# Single replacements in a nanobody against a Cryobacterium thioredoxin family protein

The target is a thioredoxin family protein from Cryobacterium.

Target sequence: MTTIELLYIAGCPNSVQALIRLQRAVDNTMHSNTVITSTLIDSAETAGQVLFAGSPTILVDGVDLFPSDGRTSDLACRIYVTPNGMAGAPTQEQIEAALAAHG

Its binding site combines a helix face with neighbouring strands and a loop, and the binder is a 124-residue nanobody.

Starting sequence: EVQLVESGGGVVQPGGSLRLSCAASGFTGLILSEYWYRQAAGIERELIASITRFGSTDYADSVKGRFTISRDNSENTMYLQMNSLRAEDTGLYYCVKYELRRITPRRGELPKHWGQGTLVTVSS

Predicted starting complex, target first:
């Protein structure tokens, strides 16, 4: 069973859109035993207890799907570099490619 | 308990039209995305249409231009308008919805819900 967790903070837009993209990407990569959850990070203490790198962070089996040196206990929005420029969430296609490389 | 009930299937001649409905009840969370799948005998299920909470739609090439997905949030109902039907459109049509369900204020899950299907038969 693969577990996928989206970590987010309330102050950053795009968590719902990121969840939609994530869910679609999981369906398109044919993972039959995938569990998707979302986790609100609401304190610096909670952020420090997980592998959080800004909102949203996508963890697959506890590991950041988009590895970076940006782990933080700060409640911060994450910037992704996409084919369409800098954005607050990865594209569905980026998530699909990352999931395929992961497993 | 979540329930998805499809309706509107039936027998139709090639070139005809049908409108499928998917009525939903029992959701406690936010519906993120909604889908129509179809399955012909002996074939794996095919994703044919999707609509997100933000209204973005997508279609399989096999139905693009002929099928239209829509929803009526006031009736909590999703629709599939099928025009210019062909024999290869015959199959069992399922609605599928993803829900963001809050387990605690800080934790959500994304359960996937399937309907039982409604049969569409296109034959002369």
């Amino acid at each position: 069973m693969t577990t996928i967790e989206l970590l987010y903070i309330a102050g950053c837009p795009n968590s719902v859109q990121a969840l939609i993209r994530l869910q679609r990407a999981v369906d398109n990569t044919m993972h039959s035993n995938t569990v998707i959850t979302s986790t609100l990070i609401d304190s610096a203490e909670t952020a420090g207890q997980v592998l959080f790198a800004g909102s949203p962070t996508i963890l697959v089996d506890g590991v950041d799907l988009f590895p970076s040196d940006g782990r933080t206990s700060d409640l911060a929005c994450r910037i992704y570099v996409t084919p369409n420029g800098m954005a607050g969430a990865p594209t569905q296609e980026q998530i699909e490619a990352a999931l395929a490389a992961h497993g | 308990e979540v329930q998805l009930v499809e309706s509107g299937g039936g027998v139709v001649q090639p070139g005809g039209s049908l409108r499928l409905s998917c009525a939903a009840s029992g959701f406690t969370g936010l519906i993120l995305s909604e889908y129509w799948y179809r399955q012909a005998a002996g074939i794996e299920r095919e994703l044919i249409a999707s609509i997100t909470r933000f209204g973005s739609t997508d279609y399989a090439d096999s139905v693009k231009g002929r099928f239209t997905i829509s929803r009526d949030n006031s009736e909590n109902t999703m629709y599939l308008q099928m025009n210019s039907l062909r024999a290869e459109d015959t199959g069992l049509y399922y609605c599928v919805k993803y829900e963001l369900r809050r387990i605690t204020p800080r934790r959500g899950e994304l359960p996937k819900h399937w309907g039982q299907g409604t049969l569409v038969t296109v034959s002369s």

The target helix presents nonpolar V16, L19 and I20 beside polar Q17, Q23, R24 and D27, while a strand from V35 to L40 leads toward D42. Numbering is sequential along each chain and follows no antibody scheme. All structures and binding effects described here are computed, and none has been measured. Each mutant makes one replacement in the running best, initially the starting design, and is compared with it.

## R53Y

Binder R53, in CDR2, only grazes target I20. With tyrosine here, predicted affinity is far lower. No reliable binding arrangement emerges, and the marginal original contact does not explain so large an effect.

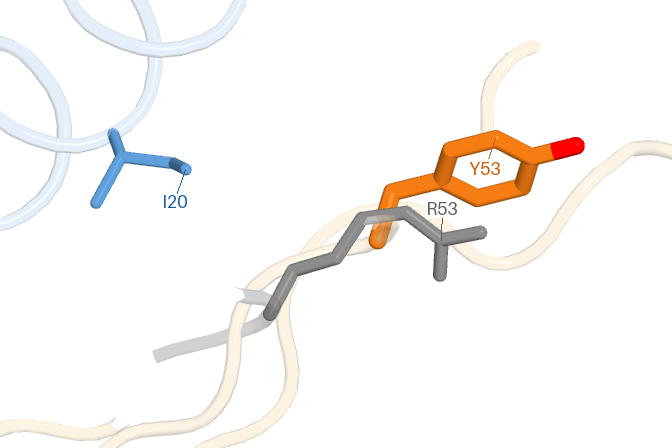
R53Y beside target I20, with the old side chain gray, the new one orange and target residues blue. Throughout, dashed lines are the polar contacts of just the one model drawn; the text counts only contacts that most of the models share.

## F54R

Arginine replaces CDR2 residue F54, which rests against target V16, Q17 and I20. The mutant is predicted to bind much more weakly and cannot be placed with confidence. A charged side chain probably makes a poor cover for this largely nonpolar patch.

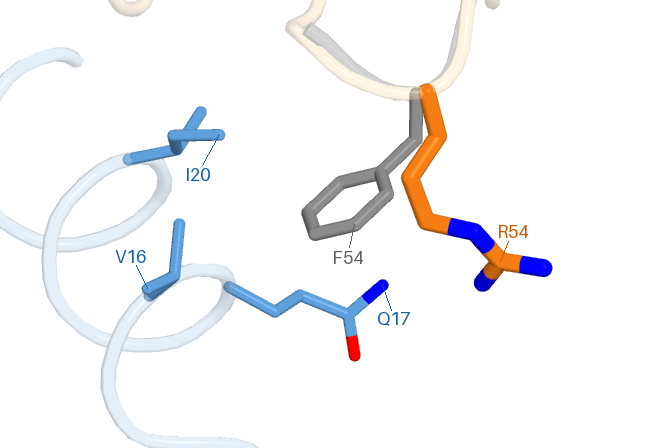
F54R overlaid on the earlier design's pose, with target V16, Q17 and I20.

## L110T

In CDR3, L110 touches target L19 and I36 and forms a backbone hydrogen bond with I36. Threonine is expected to hurt greatly. The mutant's position is uncertain, but a shorter, more polar side chain plausibly fails to bridge helix and strand.

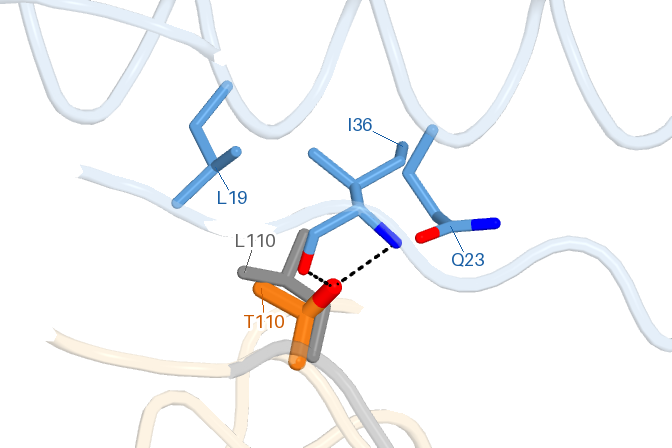
L110T with target L19, Q23 and I36.

## T57I

T57, a CDR2 residue with no lasting target contact, becomes isoleucine. Predicted affinity is higher, and T57I is carried forward. Isoleucine makes no steady contact either, so the interface offers no direct explanation.

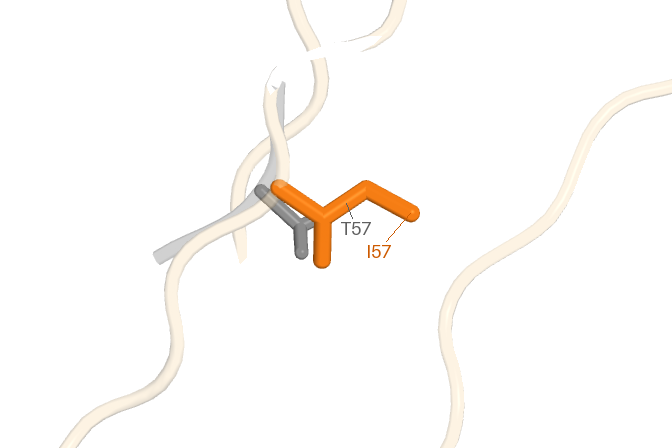
T57I, with no target residue near enough to draw.

## S33Q

Glutamine replaces S33 of CDR1, which hydrogen-bonds to target Q23. This mutant is predicted to bind more weakly. Q33 lies against target I20 and R24 and hydrogen-bonds to R24, but both position 33 and binder Y35 lose their bonds to Q23. The longer side chain seems to disrupt a polar network worth more than its new contacts.

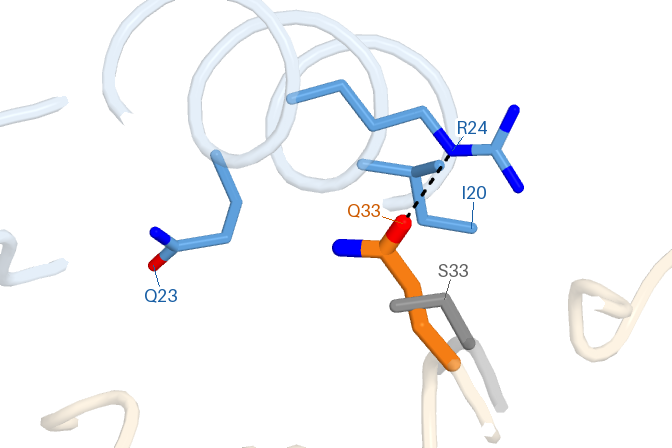
S33Q with target I20, Q23 and R24.

## G108F

CDR3 residue G108 pairs its backbone with that of target S38. Phenylalanine here is expected to hurt. The backbone bond survives, but binder L100 leaves target L19, and binder R102 loses hydrogen bonds to target Y8 and S38. The added bulk may push the rest of the loop out of place.

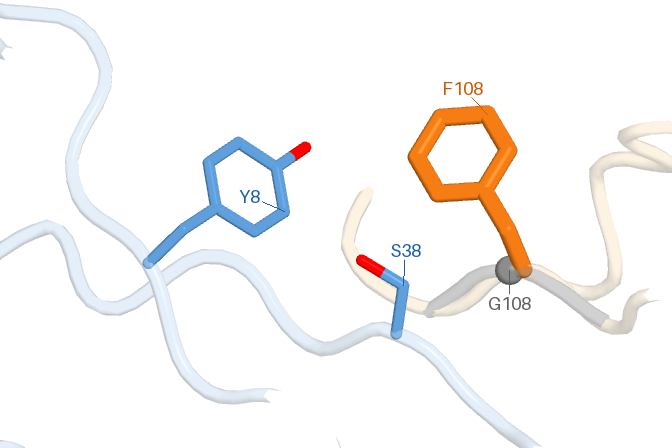
G108F with target Y8 and S38.

## Y98K

Y98 in CDR3 leans on target Q23 and hydrogen-bonds to D27. Replacing it with lysine gives far lower predicted affinity and no dependable model of the complex. Although lysine could pair with D27, it probably cannot reproduce the rigid ring and its well-placed hydroxyl.

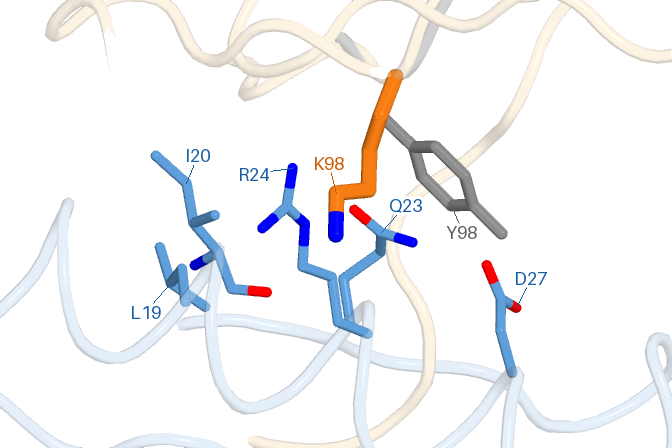
Y98K overlaid on the earlier design's pose, with target L19, I20, Q23, R24 and D27.

## R53Y

Tyrosine again replaces CDR2 residue R53, which in the T57I design brushes target V16 and I20. The mutant is predicted to bind more tightly, making R53Y+T57I the running best. Y53 touches the same residues just as lightly, so contacts do not explain the reversal. It may reflect the changed background or variability in the prediction.

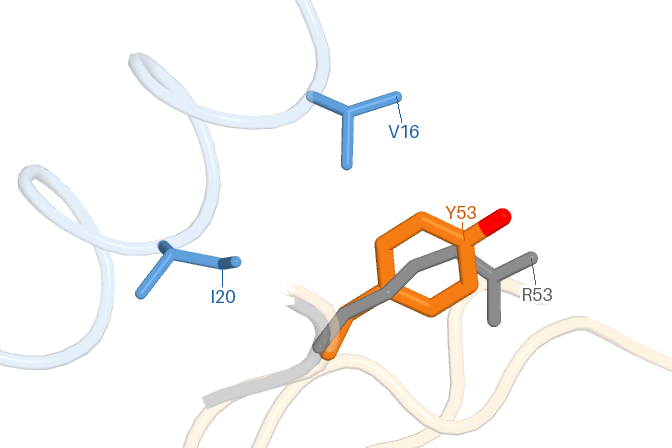
R53Y with target V16 and I20.

## L110V

Valine shortens CDR3 residue L110, which sits between target L19 and I36. Predicted affinity falls sharply. V110 keeps the backbone bond and packing with I36 but no longer reaches L19. Together with the threonine result, this suggests that nonpolar character is insufficient without leucine's reach.

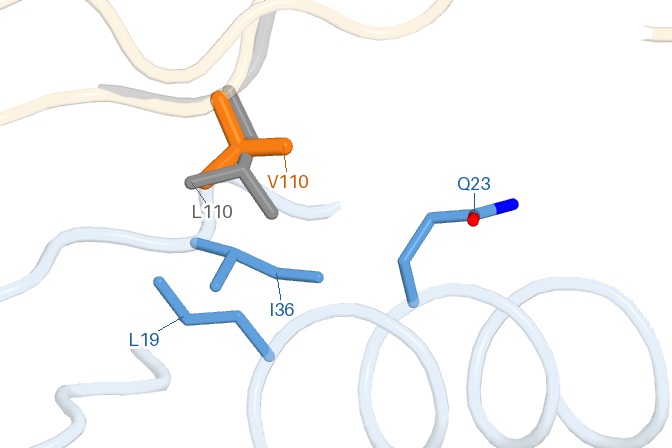
L110V with target L19, Q23 and I36.

## R107Q

R107 of CDR3 forms a salt bridge with target E5. Glutamine is expected to hurt severely, and the binding geometry is left unresolved. Removing the positive charge opposite E5 is a plausible cause.

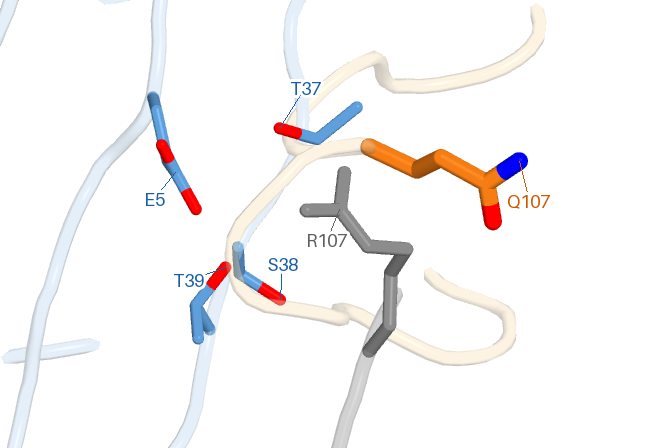
R107Q overlaid on the earlier design's pose, with target E5, T37, S38 and T39.

## K112Y

Tyrosine replaces CDR3 residue K112, which forms a salt bridge with target D27 in the starting design but only skims it in the running best. Much weaker binding is predicted, with no trustworthy placement. Lysine's charge may matter even without close contact, or the ring may not fit.

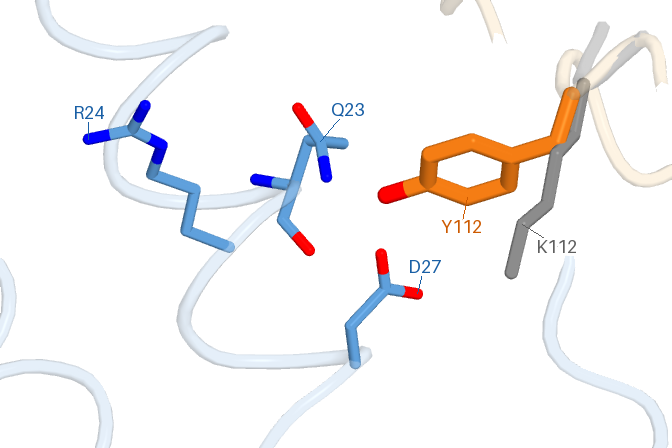
K112Y overlaid on the earlier design's pose, with target Q23, R24 and D27.

## R107Y

R107, the CDR3 partner of target E5, now becomes tyrosine. Predicted affinity is far lower. Y107 settles against target T37, and the salt bridge is gone. Two dissimilar neutral replacements thus point to a need for the charge.

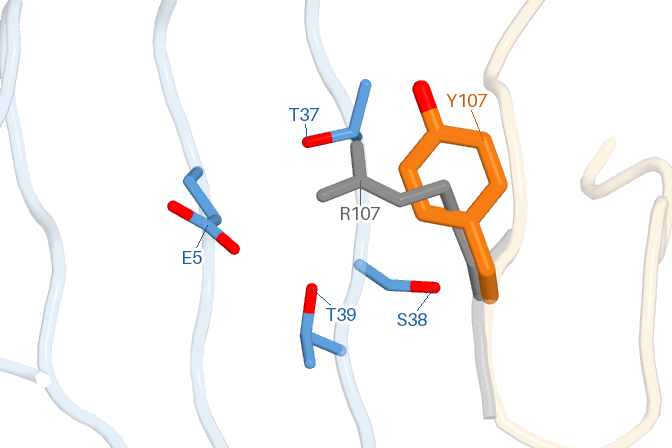
R107Y with target E5, T37, S38 and T39.

## G108P

Proline replaces G108, whose backbone ties CDR3 to target S38 through hydrogen bonds. The mutant is predicted to bind far more weakly and finds no convincing orientation. Proline lacks an amide hydrogen and restricts the backbone, so it likely spoils the strand pairing that even phenylalanine preserves.

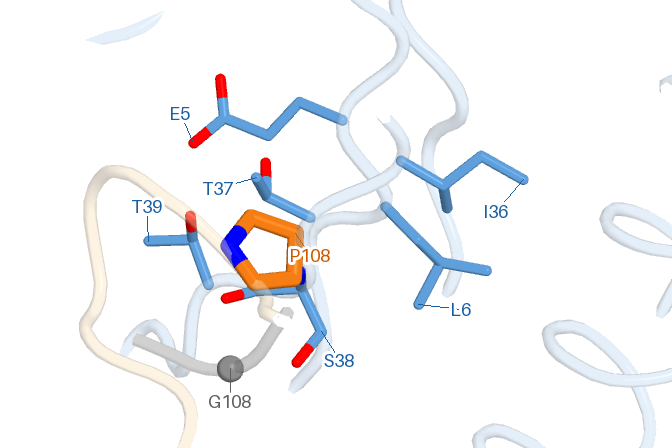
G108P overlaid on the earlier design's pose, with target E5, L6 and I36 through T39.

## P111V

CDR3 residue P111 has no persistent contact with the target. Valine is expected to help, and the running best becomes R53Y+T57I+P111V. V111 also lacks steady contact, but binder E109 now lies against target V35 and T37. Meanwhile, binder L32 loses its contact with target I20, and binder L110 its contact with target L19. Removing proline's constraint may let the loop sit better along the strand.

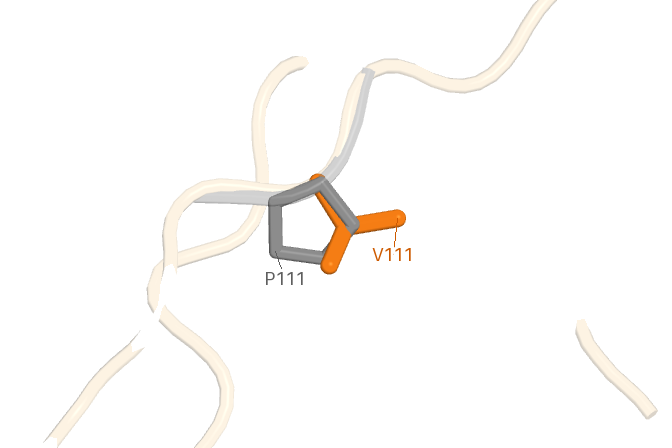
P111V, with no target residue near enough to draw.

## Y98H

Histidine replaces CDR3 residue Y98, which contacts target Q23 and hydrogen-bonds to D27. Predicted affinity is lower. H98 touches and hydrogen-bonds to Q23 but misses D27, and binder S33 and Y35 lose their bonds to target Q23 and R24, respectively. The smaller ring apparently falls short of D27 and unsettles the surrounding network.

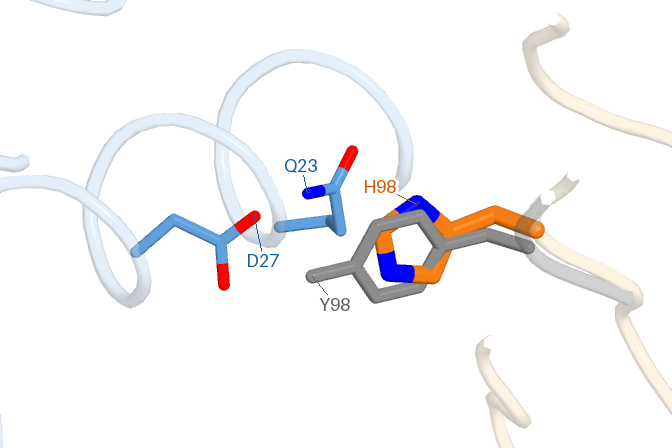
Y98H with target Q23 and D27.

## R102L

In the running best, CDR3 residue R102 has only glancing contact with target Y8 and S38. Leucine leaves predicted affinity about the same and is not retained. L102 makes no steady target contact, while binder R106 gains a hydrogen bond to target T46. Arginine at 102 appears dispensable in this background.

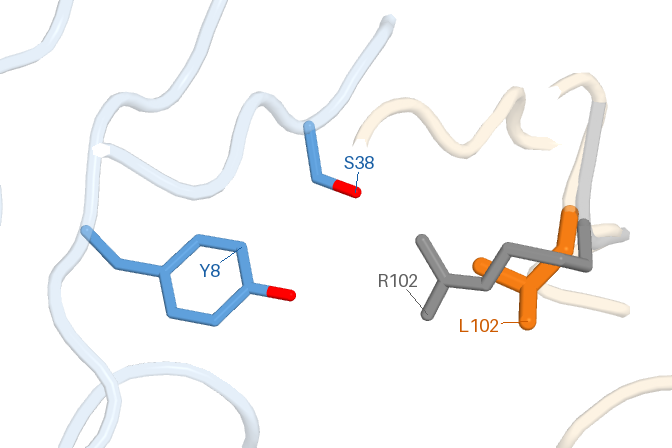
R102L with target Y8 and S38.

## L110R

Arginine replaces CDR3 residue L110, now nestled against target Q23 and I36 and still backbone-bonded to I36. The replacement is expected to hurt greatly, and no well-defined complex results. Arginine has ample length, but its charge and bulk probably suit this partly nonpolar space poorly.

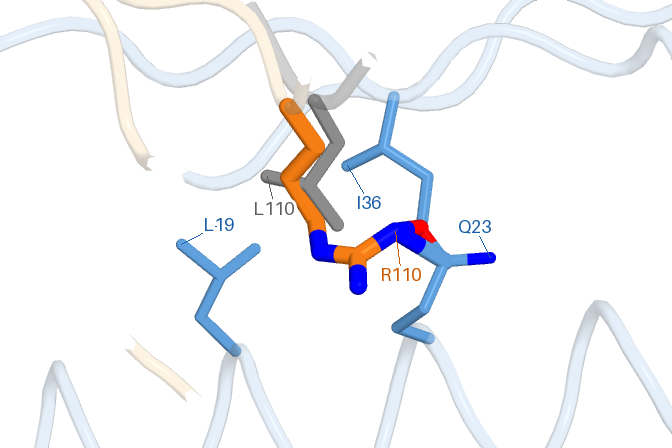
L110R with target L19, Q23 and I36.

## R106N

R106 in CDR3 pairs its backbone with target L40 and rests against D42 in a salt bridge. The asparagine mutant is predicted to bind about as tightly, so the running best stands. N106 keeps the backbone bond, touches L40 and hydrogen-bonds to D42, which may offset the lost salt bridge.

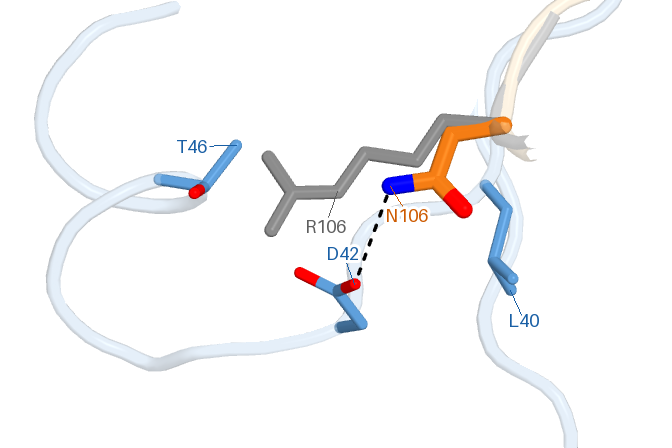
R106N with target L40, D42 and T46.

## The final design and what the predictions favor

The overall best is R53Y+T57I+P111V, whose predicted affinity is far higher than that of the starting design. Its interface is modelled with confidence, and in this final model binder Y53 rests against target V16.

Final sequence: EVQLVESGGGVVQPGGSLRLSCAASGFTGLILSEYWYRQAAGIERELIASITYFGSIDYADSVKGRFTISRDNSENTMYLQMNSLRAEDTGLYYCVKYELRRITPRRGELVKHWGQGTLVTVSS

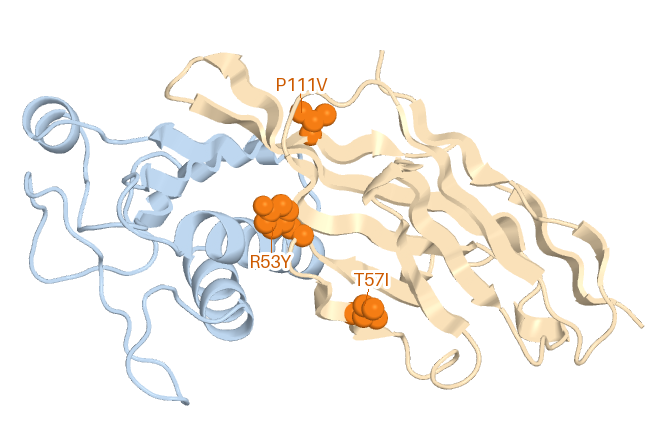
The final complex, with the target pale blue, the binder pale orange and side chains that differ from the start as orange spheres.

On the target helix, the predictions favor mostly nonpolar cover for V16, L19 and I20, supplied by binder F54 together with L30, T52, Y53 and L100. Target Q23, R24 and D27 call for well-placed hydrogen bonds from the binder's small S33 and S50 and aromatic Y35 and Y98.

Along the target strand, they favor backbone pairing through binder positions 106, 108 and 110, with glycine at 108 and leucine at 110. Position 106 accepts asparagine, and 102 accepts leucine. Binder R107 and K112 are best kept, although neither holds a steady contact in the final model. Binder I57 and V111 appear to help indirectly, and Y53 is favored only in the presence of I57.

The replacements to avoid, by these predictions, put arginine on the nonpolar contacts at 54 or 110, shorten 110, enlarge 33, crowd or stiffen 108, remove the tyrosine at 98, or neutralize 107 or 112.